Student: The target is a cyanophycin synthase-like N-terminal domain-containing protein from unclassified candidate division Zixibacteria.

Target sequence: MDIKEISYGEFPEICGLNKRFKPGGRKLKVVLDVFVPRSKKKINFSLIYRKLLKLLPTLERHKCGENLFNNLRNHKEIPSHKVEQITHIAHLIEHVIIDLQSNVTKLNSCSGITCGYKNPEHRFDLFIECKEEKVGKFSVFFAVDLVKRLLVGKSPSKRDFRLVKLVKYLYRRTSLLGLNQLISLQAKIASDLGWTKRSVVSLLRELENFGLLDSKKALPNLRSL

Starting minibinder sequence: SLKEITFQEALDFLGDLVSIYVLLDEDDDSGLLIFRQDYRGYIIYYVMKDGEMRVFIRRKKKS

The predicted pose of the binder on its target:
């Protein structure tokens, strides 16, 4: 599974297809090529969904046109044809991106479109509302990486839970501090979250590597609690 | 049994969805962009040409 493009803009041609999209609202466009590594093994989408709910419980509230989560919740089988399977993977990634952004940013709702292609059938365009480009890009990389690991039978790691908890912790404050300020607060962050200082620094560096944190000053986050 | 509907009628039928899936189902003979959406046993087509959109609906047939 490969991310071929991430771009940030208005994309007026697509705005009409989802009534939740605000006119002039900014979005991420994510171009994915989705491949299933092995066709002999059936993908257990119900298990992947249950694993995702442990990390992202608000996914359960998402409504979509294909009734994806209702079917997965009821253990209905997804057709075994490769095109149907990769379509569900792309759509699930979109929902993970939507959910993560909704929980981190001030958006009361975040919405999206998954656009498949008849040819090539492995190509998908995701259009996802995005207030803060850095949060959106981080959410895309996290979602793709997480789903890739779930597809090979792994579960969300302790690091995944900690990363999500750290991002929520940072954005629930009235201001988002820069990396230098957060490093100086590592003892307080570690104490507040029940972690070691080494873990806090490691996770802050991961957020910096994804461009969510800057070594310079970060602007205050508008999310309020 | 393809029926033309208004865009507003399509929105009312879909309701308040956080996410939708569409398939780009282009007939290259005409140079039109056609988006297909499956919903509750229906197929909705969004046909786009020169910035204009026309919407059609039909029941999904089972083979």

Tutor: Every structure and binding outcome here is a computed prediction, not a measurement.

Student: Is the binder variant with Y21S and Y39Q going to bind the target worse?

Tutor: Yes, it is predicted to bind worse. The substitutions replace aromatic rings on the binder's first and second strands with smaller polar groups. Neither design has a reliable placement on the target, so no particular contact can be blamed. The start remains the running best.

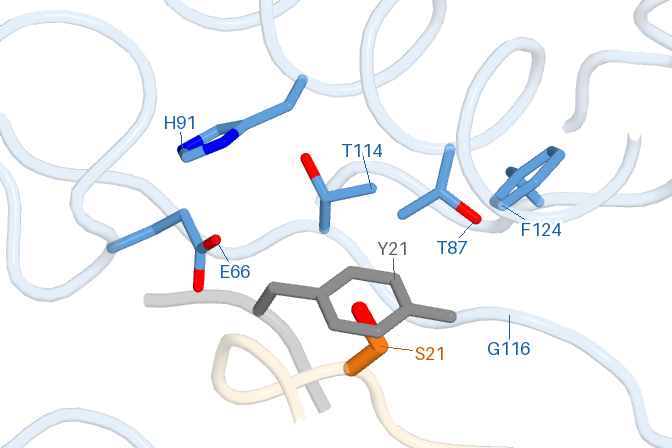
Y21S is shown with target Thr87, Thr114, Gly116 and Phe124, with the old side chain gray, the new one orange and target residues blue. Dashes in these pictures mark polar contacts in a single prediction; the text goes by what most predictions agree on, which may be fewer bonds.

Student: Is Y46E bad news for binding?

Tutor: Yes, the prediction is bad news, and the start stays. An aromatic side chain on the binder's third strand becomes a negatively charged one. That may cost hydrophobic packing, but both complexes are too uncertain to show it.

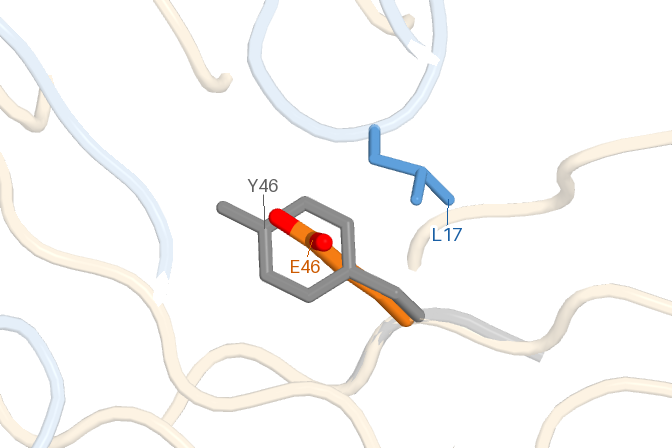
Y46E is shown with target Leu17, with the old binder laid onto the new pose.

Student: Say what D16S does to the interaction with the target.

Tutor: It is predicted to loosen the interaction. A binder loop gives up a negative charge for a small hydroxyl group. With no dependable binding mode before or after, the cause is unclear, and the binder keeps Asp16.

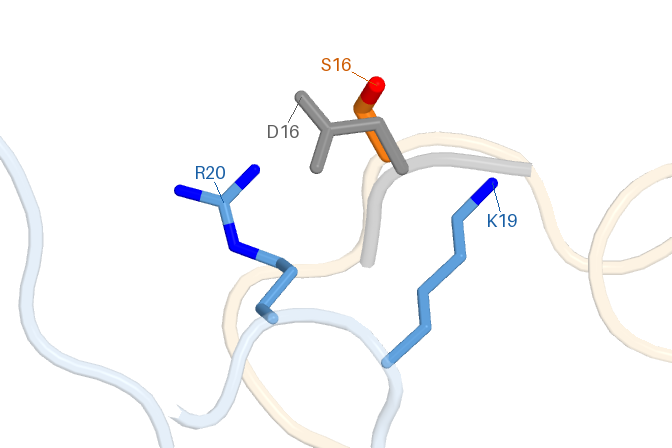
D16S is shown with target Lys19 and Arg20.

Student: Are V18Y and I20Q likely to make the binder stickier?

Tutor: No, the expectation is less sticky. The binder gains a bulky ring in a loop and a polar amide on its first strand. Its placement is still unresolved, and the effects cannot be separated. Neither substitution is kept.

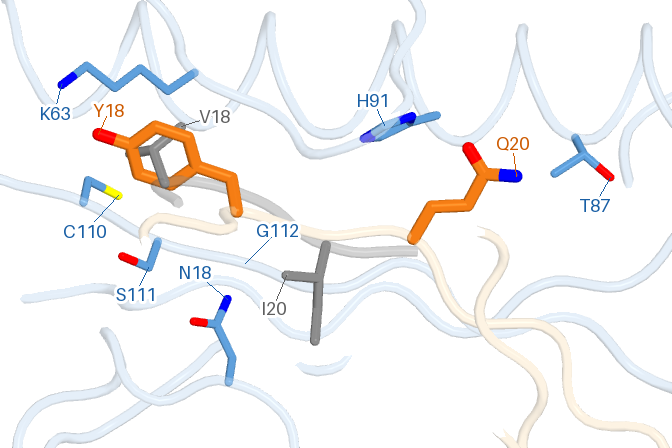
V18Y and I20Q are shown with target Asn18, Lys63, Cys110, Ser111 and Gly112.

Student: Do D16W and I20M compromise binding relative to the running best?

Tutor: Yes, they compromise predicted binding. A large indole replaces the binder's loop aspartate, and flexible methionine replaces a branched residue well suited to a strand. There are no trustworthy contacts to explain the result, and the start still leads.

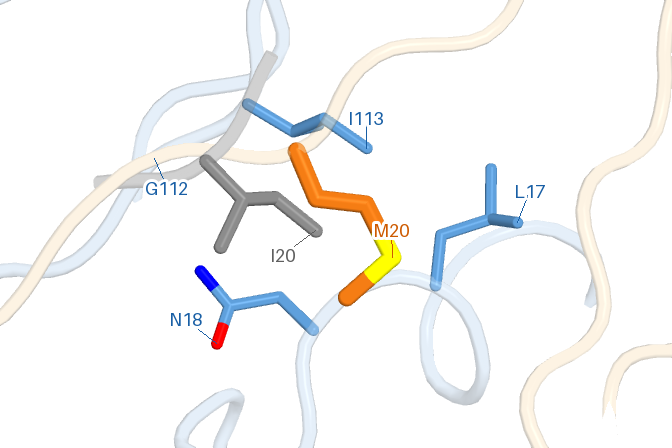
I20M is shown with target Leu17, Asn18, Gly112 and Ile113.

Student: Is the D25E variant going to bind worse?

Tutor: No, it is predicted to bind better, and it becomes the running best. The binder now has a credible placement, in which its first-strand Glu25 grazes target Lys118. Glutamate reaches one carbon farther than aspartate and may bring its charge nearer the lysine, though so faint a contact hardly explains the whole change.

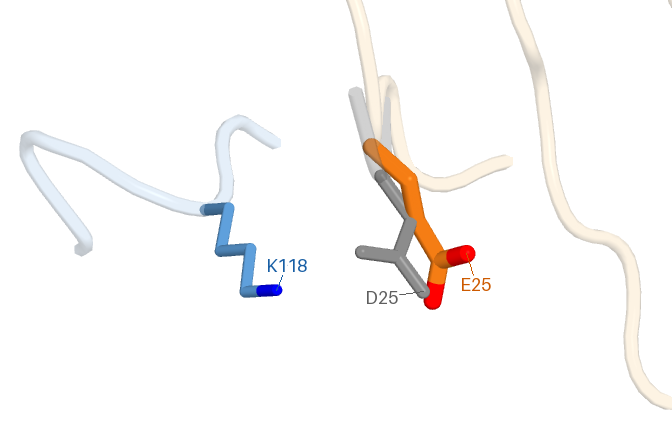
D25E is shown with target Lys118.

Student: With that carried forward, are V18Q and M48I bad news for binding?

Tutor: No, they are predicted to be good news, and both join the running best. In the binder's loop, Val18 rests against target Arg20, His62, Lys63 and Ser111. Gln18 retains the His62 contact and the backbone pairing with target Lys63 and Gly112. It adds hydrogen bonds from its side chain to the backbone of target Cys110, and from its own backbone to target Asn18.

On the binder's third strand, Ile48 only brushes target Glu13, where methionine packs. Binder Met53 gains contact with target Leu17, while the binder's own Leu17 leaves target Lys63 and Cys64. The new hydrogen bonds plausibly help, but this step isolates neither substitution.

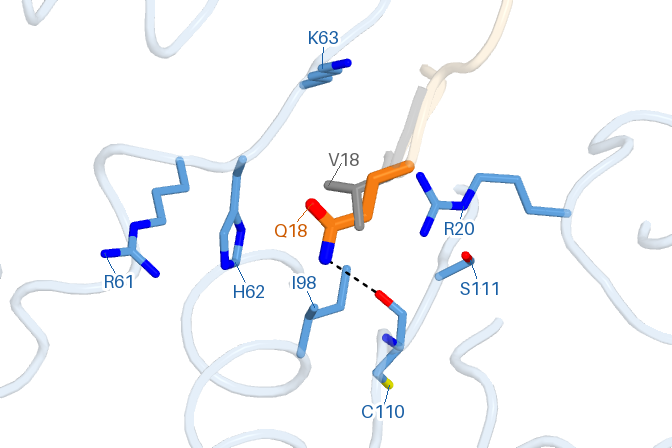
V18Q is shown with target Arg20, His62, Lys63, Cys110 and Ser111.

Student: What do L23D and F35W do to the interaction?

Tutor: They loosen it in the prediction, so both are dropped. On the binder's first strand, Leu23 lies against target Gly116, Tyr117 and Lys118, whereas Asp23 scarcely reaches Gly116. On the second strand, Trp35 keeps phenylalanine's contacts with target Ile14, Leu17 and Cys115 and adds Tyr117. Binder Phe7 also settles against target Gly16, while binder Met53 loses target Leu17. The lost packing may outweigh these gains.

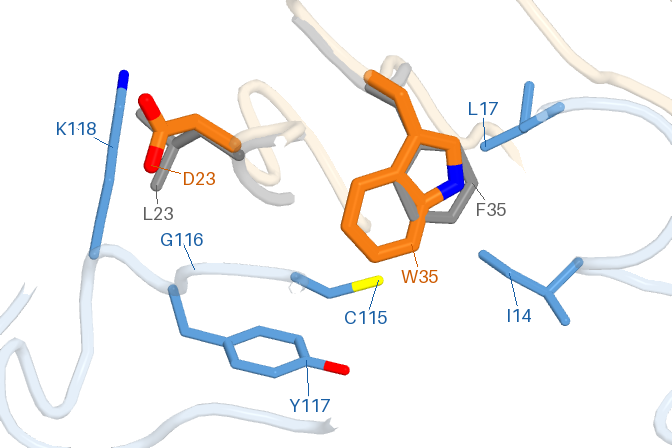
F35W and L23D are shown with target Ile14, Leu17, Cys115, Gly116, Tyr117 and Lys118.

Student: Are D16G and Y21F likely to make the binder stickier?

Tutor: No, it is predicted to be far less sticky, and the running best stands. Glycine removes the salt bridge from binder Asp16 to target Arg20. Binder Tyr21 lies against target Thr87, Thr114, Gly116 and Phe124, but its replacement meets target Leu17 and Ile113 and pairs its backbone with Thr114 and Gly116. That pairing otherwise belongs to binder Val22, suggesting that the strand slips by one residue. Either substitution could be responsible.

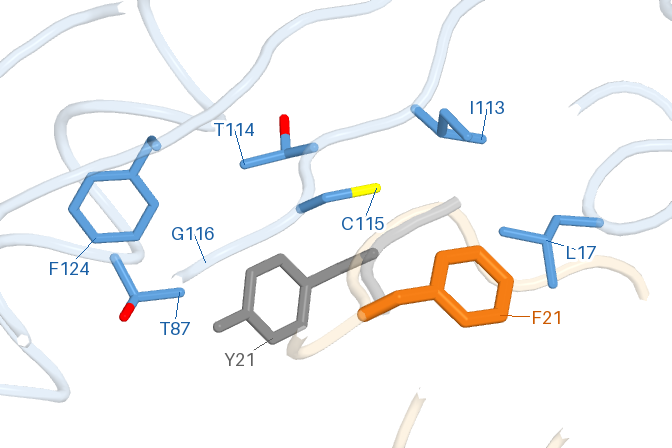
Y21F is shown with target Leu17, Thr87, Ile113, Thr114, Gly116 and Phe124.

Student: Do S19T and D38I compromise binding relative to the running best?

Tutor: Yes, predicted binding suffers severely, and neither is kept. Binder Ser19, on the first strand, pairs its backbone with target Lys63 and Gly65 and hydrogen-bonds to target Glu94 and His95. Binder Asp38, on the second, only skims target Glu66. The variant has no reliable placement. Threonine's extra methyl may crowd a tight polar site, although the isoleucine could also contribute.

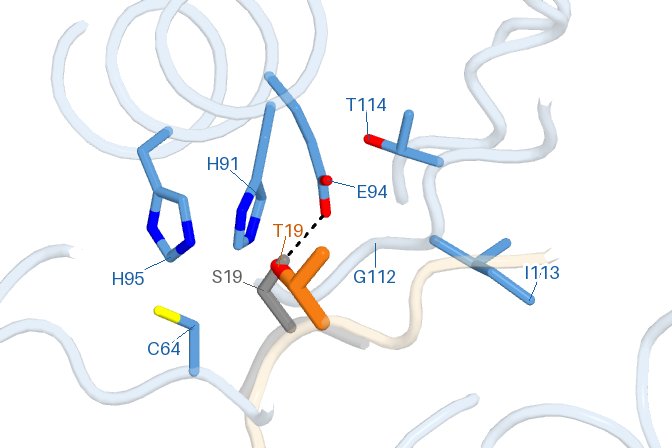
S19T is shown with target Cys64, His91, Glu94 and His95.

Student: Is a variant with only S19M going to bind worse?

Tutor: Yes, far worse by prediction, so the binder keeps Ser19. This substitution alone is enough to leave the binding mode uncertain. Methionine is longer and has no hydroxyl to offer target Glu94 and His95, which suggests that the site needs a very small polar side chain.

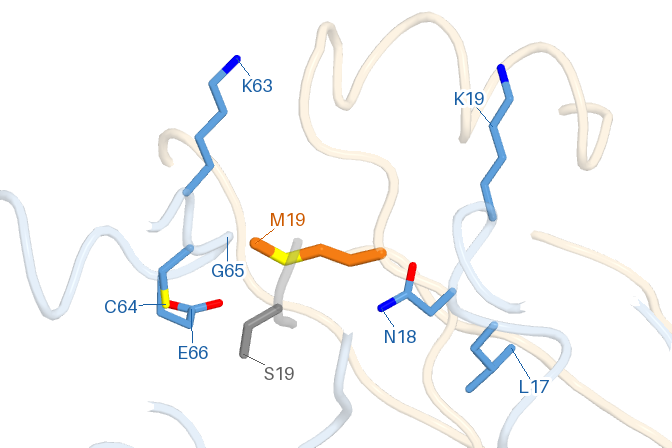
S19M is shown with target Lys63, Cys64, Gly65 and Glu66, with the variant laid onto the earlier design's pose.

Student: Would Q18Y be bad news for binding?

Tutor: Yes, very bad news for predicted binding, and binder Gln18 stays. Tyrosine preserves the hydrogen bonds made by the binder's backbone here and rests against target Arg20 and His62, but loses the bond to the backbone of target Cys110. Valine lacks that bond too, so glutamine's amide seems to supply something that packing does not replace.

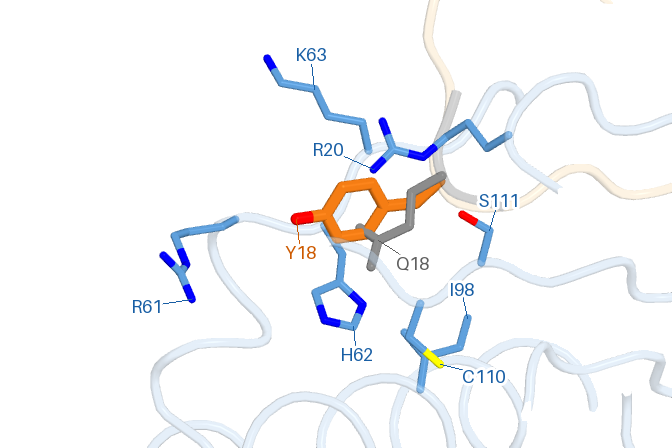
Q18Y is shown with target Arg20, His62, Lys63 and Cys110.

Student: Say what S19W and Y39K do to the interaction.

Tutor: They are predicted to loosen it greatly, and both are discarded. In the running best, binder Ser19 bonds to target Glu94 and His95, and binder Tyr39 leans on target Gly65. The variant cannot be placed with confidence. Tryptophan is probably too large for the serine's site, in line with threonine and methionine, but the lysine's share is unknown.

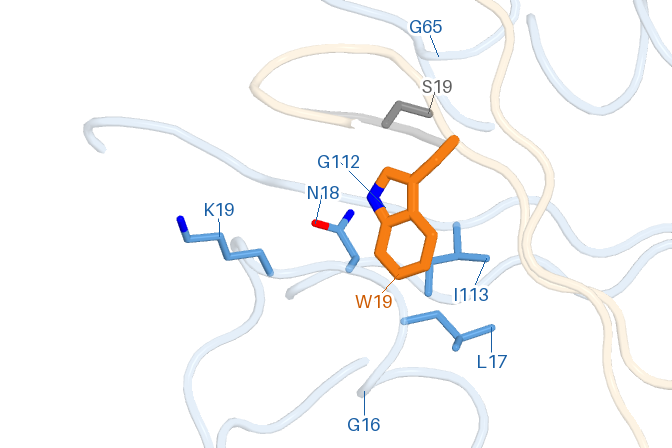
S19W is shown with target Leu17, Asn18, Gly65 and Gly112, with the variant laid onto the earlier design's pose.

Student: Are F7V and L11W likely to make the binder stickier?

Tutor: Yes, it is expected to be stickier, and this becomes the running best. Both positions lie in the binder's helix. Phe7 grazes target Gly16 and Leu17, and Val7 grazes only Gly16. Binder Trp11 keeps leucine's contact with target Lys19, and also lies against target Gly16 and hydrogen-bonds to its backbone. Glycine leaves the backbone accessible, which may suit a flat indole with an NH donor, though the pair shares the credit.

Nearby, binder Asp16, Leu17 and Gln18 gain packing against target Lys19, Cys64 and Ser111 respectively, while binder Gln18 and Ile20 lose their contacts with target Asn18.

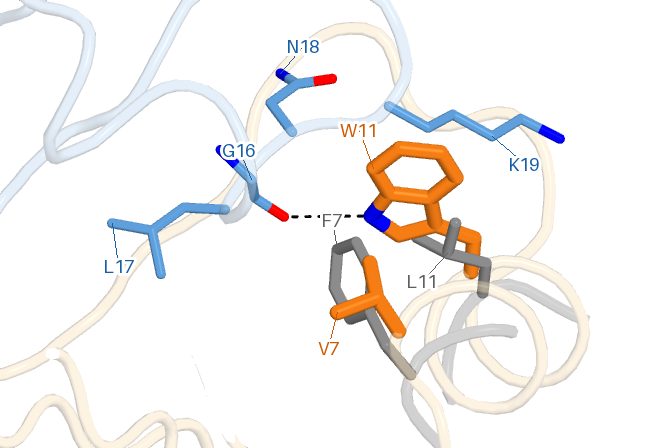
L11W and F7V are shown with target Gly16, Leu17, Asn18 and Lys19.

Student: Do V22A and E25K compromise binding relative to this running best?

Tutor: Yes, they badly compromise modelled binding, so neither is kept. Binder Val22 pairs its backbone with target Thr114 and Gly116 and sits against Cys115, while binder Glu25 brushes target Lys118. The variant docks differently, and neither new residue holds a lasting contact. Alanine offers less packing and favors strands less, and lysine may repel target Lys118, so either could unsettle the first strand.

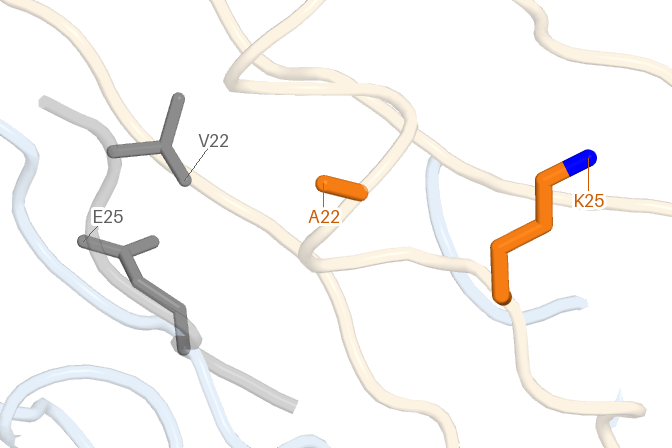
V22A and E25K are shown with the old binder laid onto the new pose and no target residue close enough to draw.

Student: Are I20F and Y46L bad news for binding?

Tutor: Yes, the prediction is far worse, and the running best holds. Binder Ile20 nestles against target Leu17 and Ile113 and pairs its backbone with target Gly112 and Thr114. Binder Tyr46 also touches target Leu17. The variant has no dependable binding mode, perhaps because reshaping both side chains spoils the fit around that leucine.

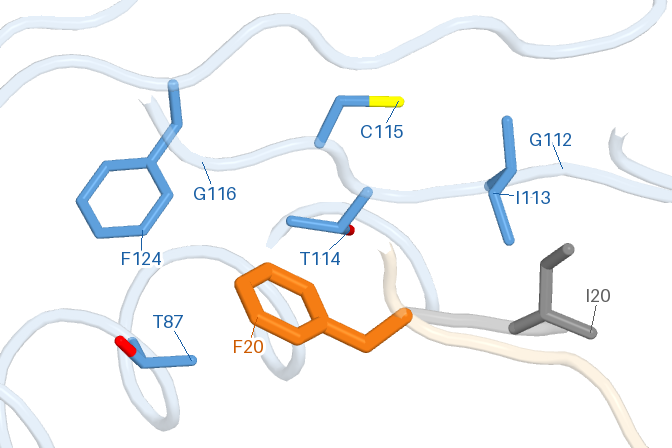
I20F is shown with target Gly112, Ile113, Thr114 and Cys115.

Student: What do V22Y and D38Y do to the interaction?

Tutor: Nothing notable; the predicted interaction holds. Binder Tyr22 keeps valine's backbone pairing, trades target Cys115 for Leu17 and Ile113, and hydrogen-bonds to the backbone of that leucine. Binder Tyr38, like the aspartate, hardly reaches target Glu66.

Binder Glu25 gains a salt bridge with target Lys118. However, binder Ile20 exchanges target Leu17 and Ile113 for Asn18, and binder Met53 also leaves target Leu17. Gains and losses appear to cancel, and the running best is unchanged.

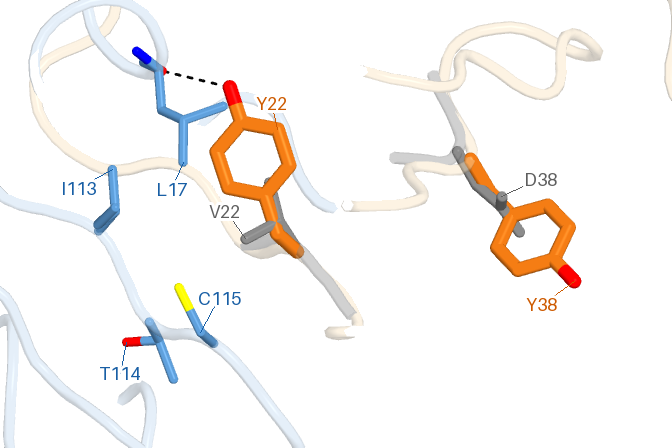
V22Y and D38Y are shown with target Leu17, Ile113, Thr114 and Cys115.

Student: Which design is best overall?

Tutor: The one carrying F7V, L11W, V18Q, D25E and M48I. It is predicted to bind far better than the start, with a confidently modelled interface.

Its sequence: SLKEITVQEAWDFLGDLQSIYVLLEEDDDSGLLIFRQDYRGYIIYYVIKDGEMRVFIRRKKKS

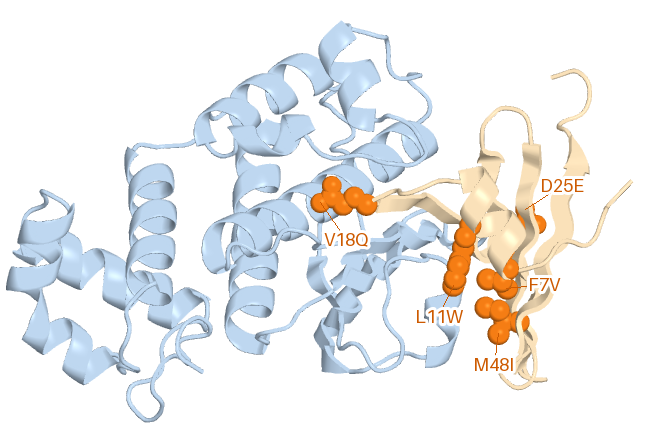
The whole final complex is shown with the target pale blue, the binder pale orange and the side chains that differ from the start as orange spheres.

Student: What does this target want from a binder?

Tutor: The predictions favor a strand laid alongside the target's own, with binder Gln18, Ile20, Val22 and Leu24 pairing their backbones along target Gly112 to Lys118. At one end they favor precise polar groups: an amide at binder position 18 for the backbone of target Cys110, serine at 19 for target Glu94, and probably an acid at 16 for target Arg20. At the other end, glutamate does better than aspartate at binder position 25.

They also favor hydrophobic cover. Binder Ile20, Phe35, Tyr46 and Met53 surround target Leu17, binder Tyr21 meets target Thr87 and Phe124, and binder Leu23 meets target Tyr117. From the binder's helix, Trp11, introduced together with Val7, covers target Gly16 and Lys19.

The clearest things to avoid in the binder are a larger residue at 19 and tyrosine at 18, followed by serine at 16 and glutamate at 46. Paired substitutions also caution against replacing Ile20 or Tyr21, shrinking Val22, putting a charge at 23 or reversing the one at 25.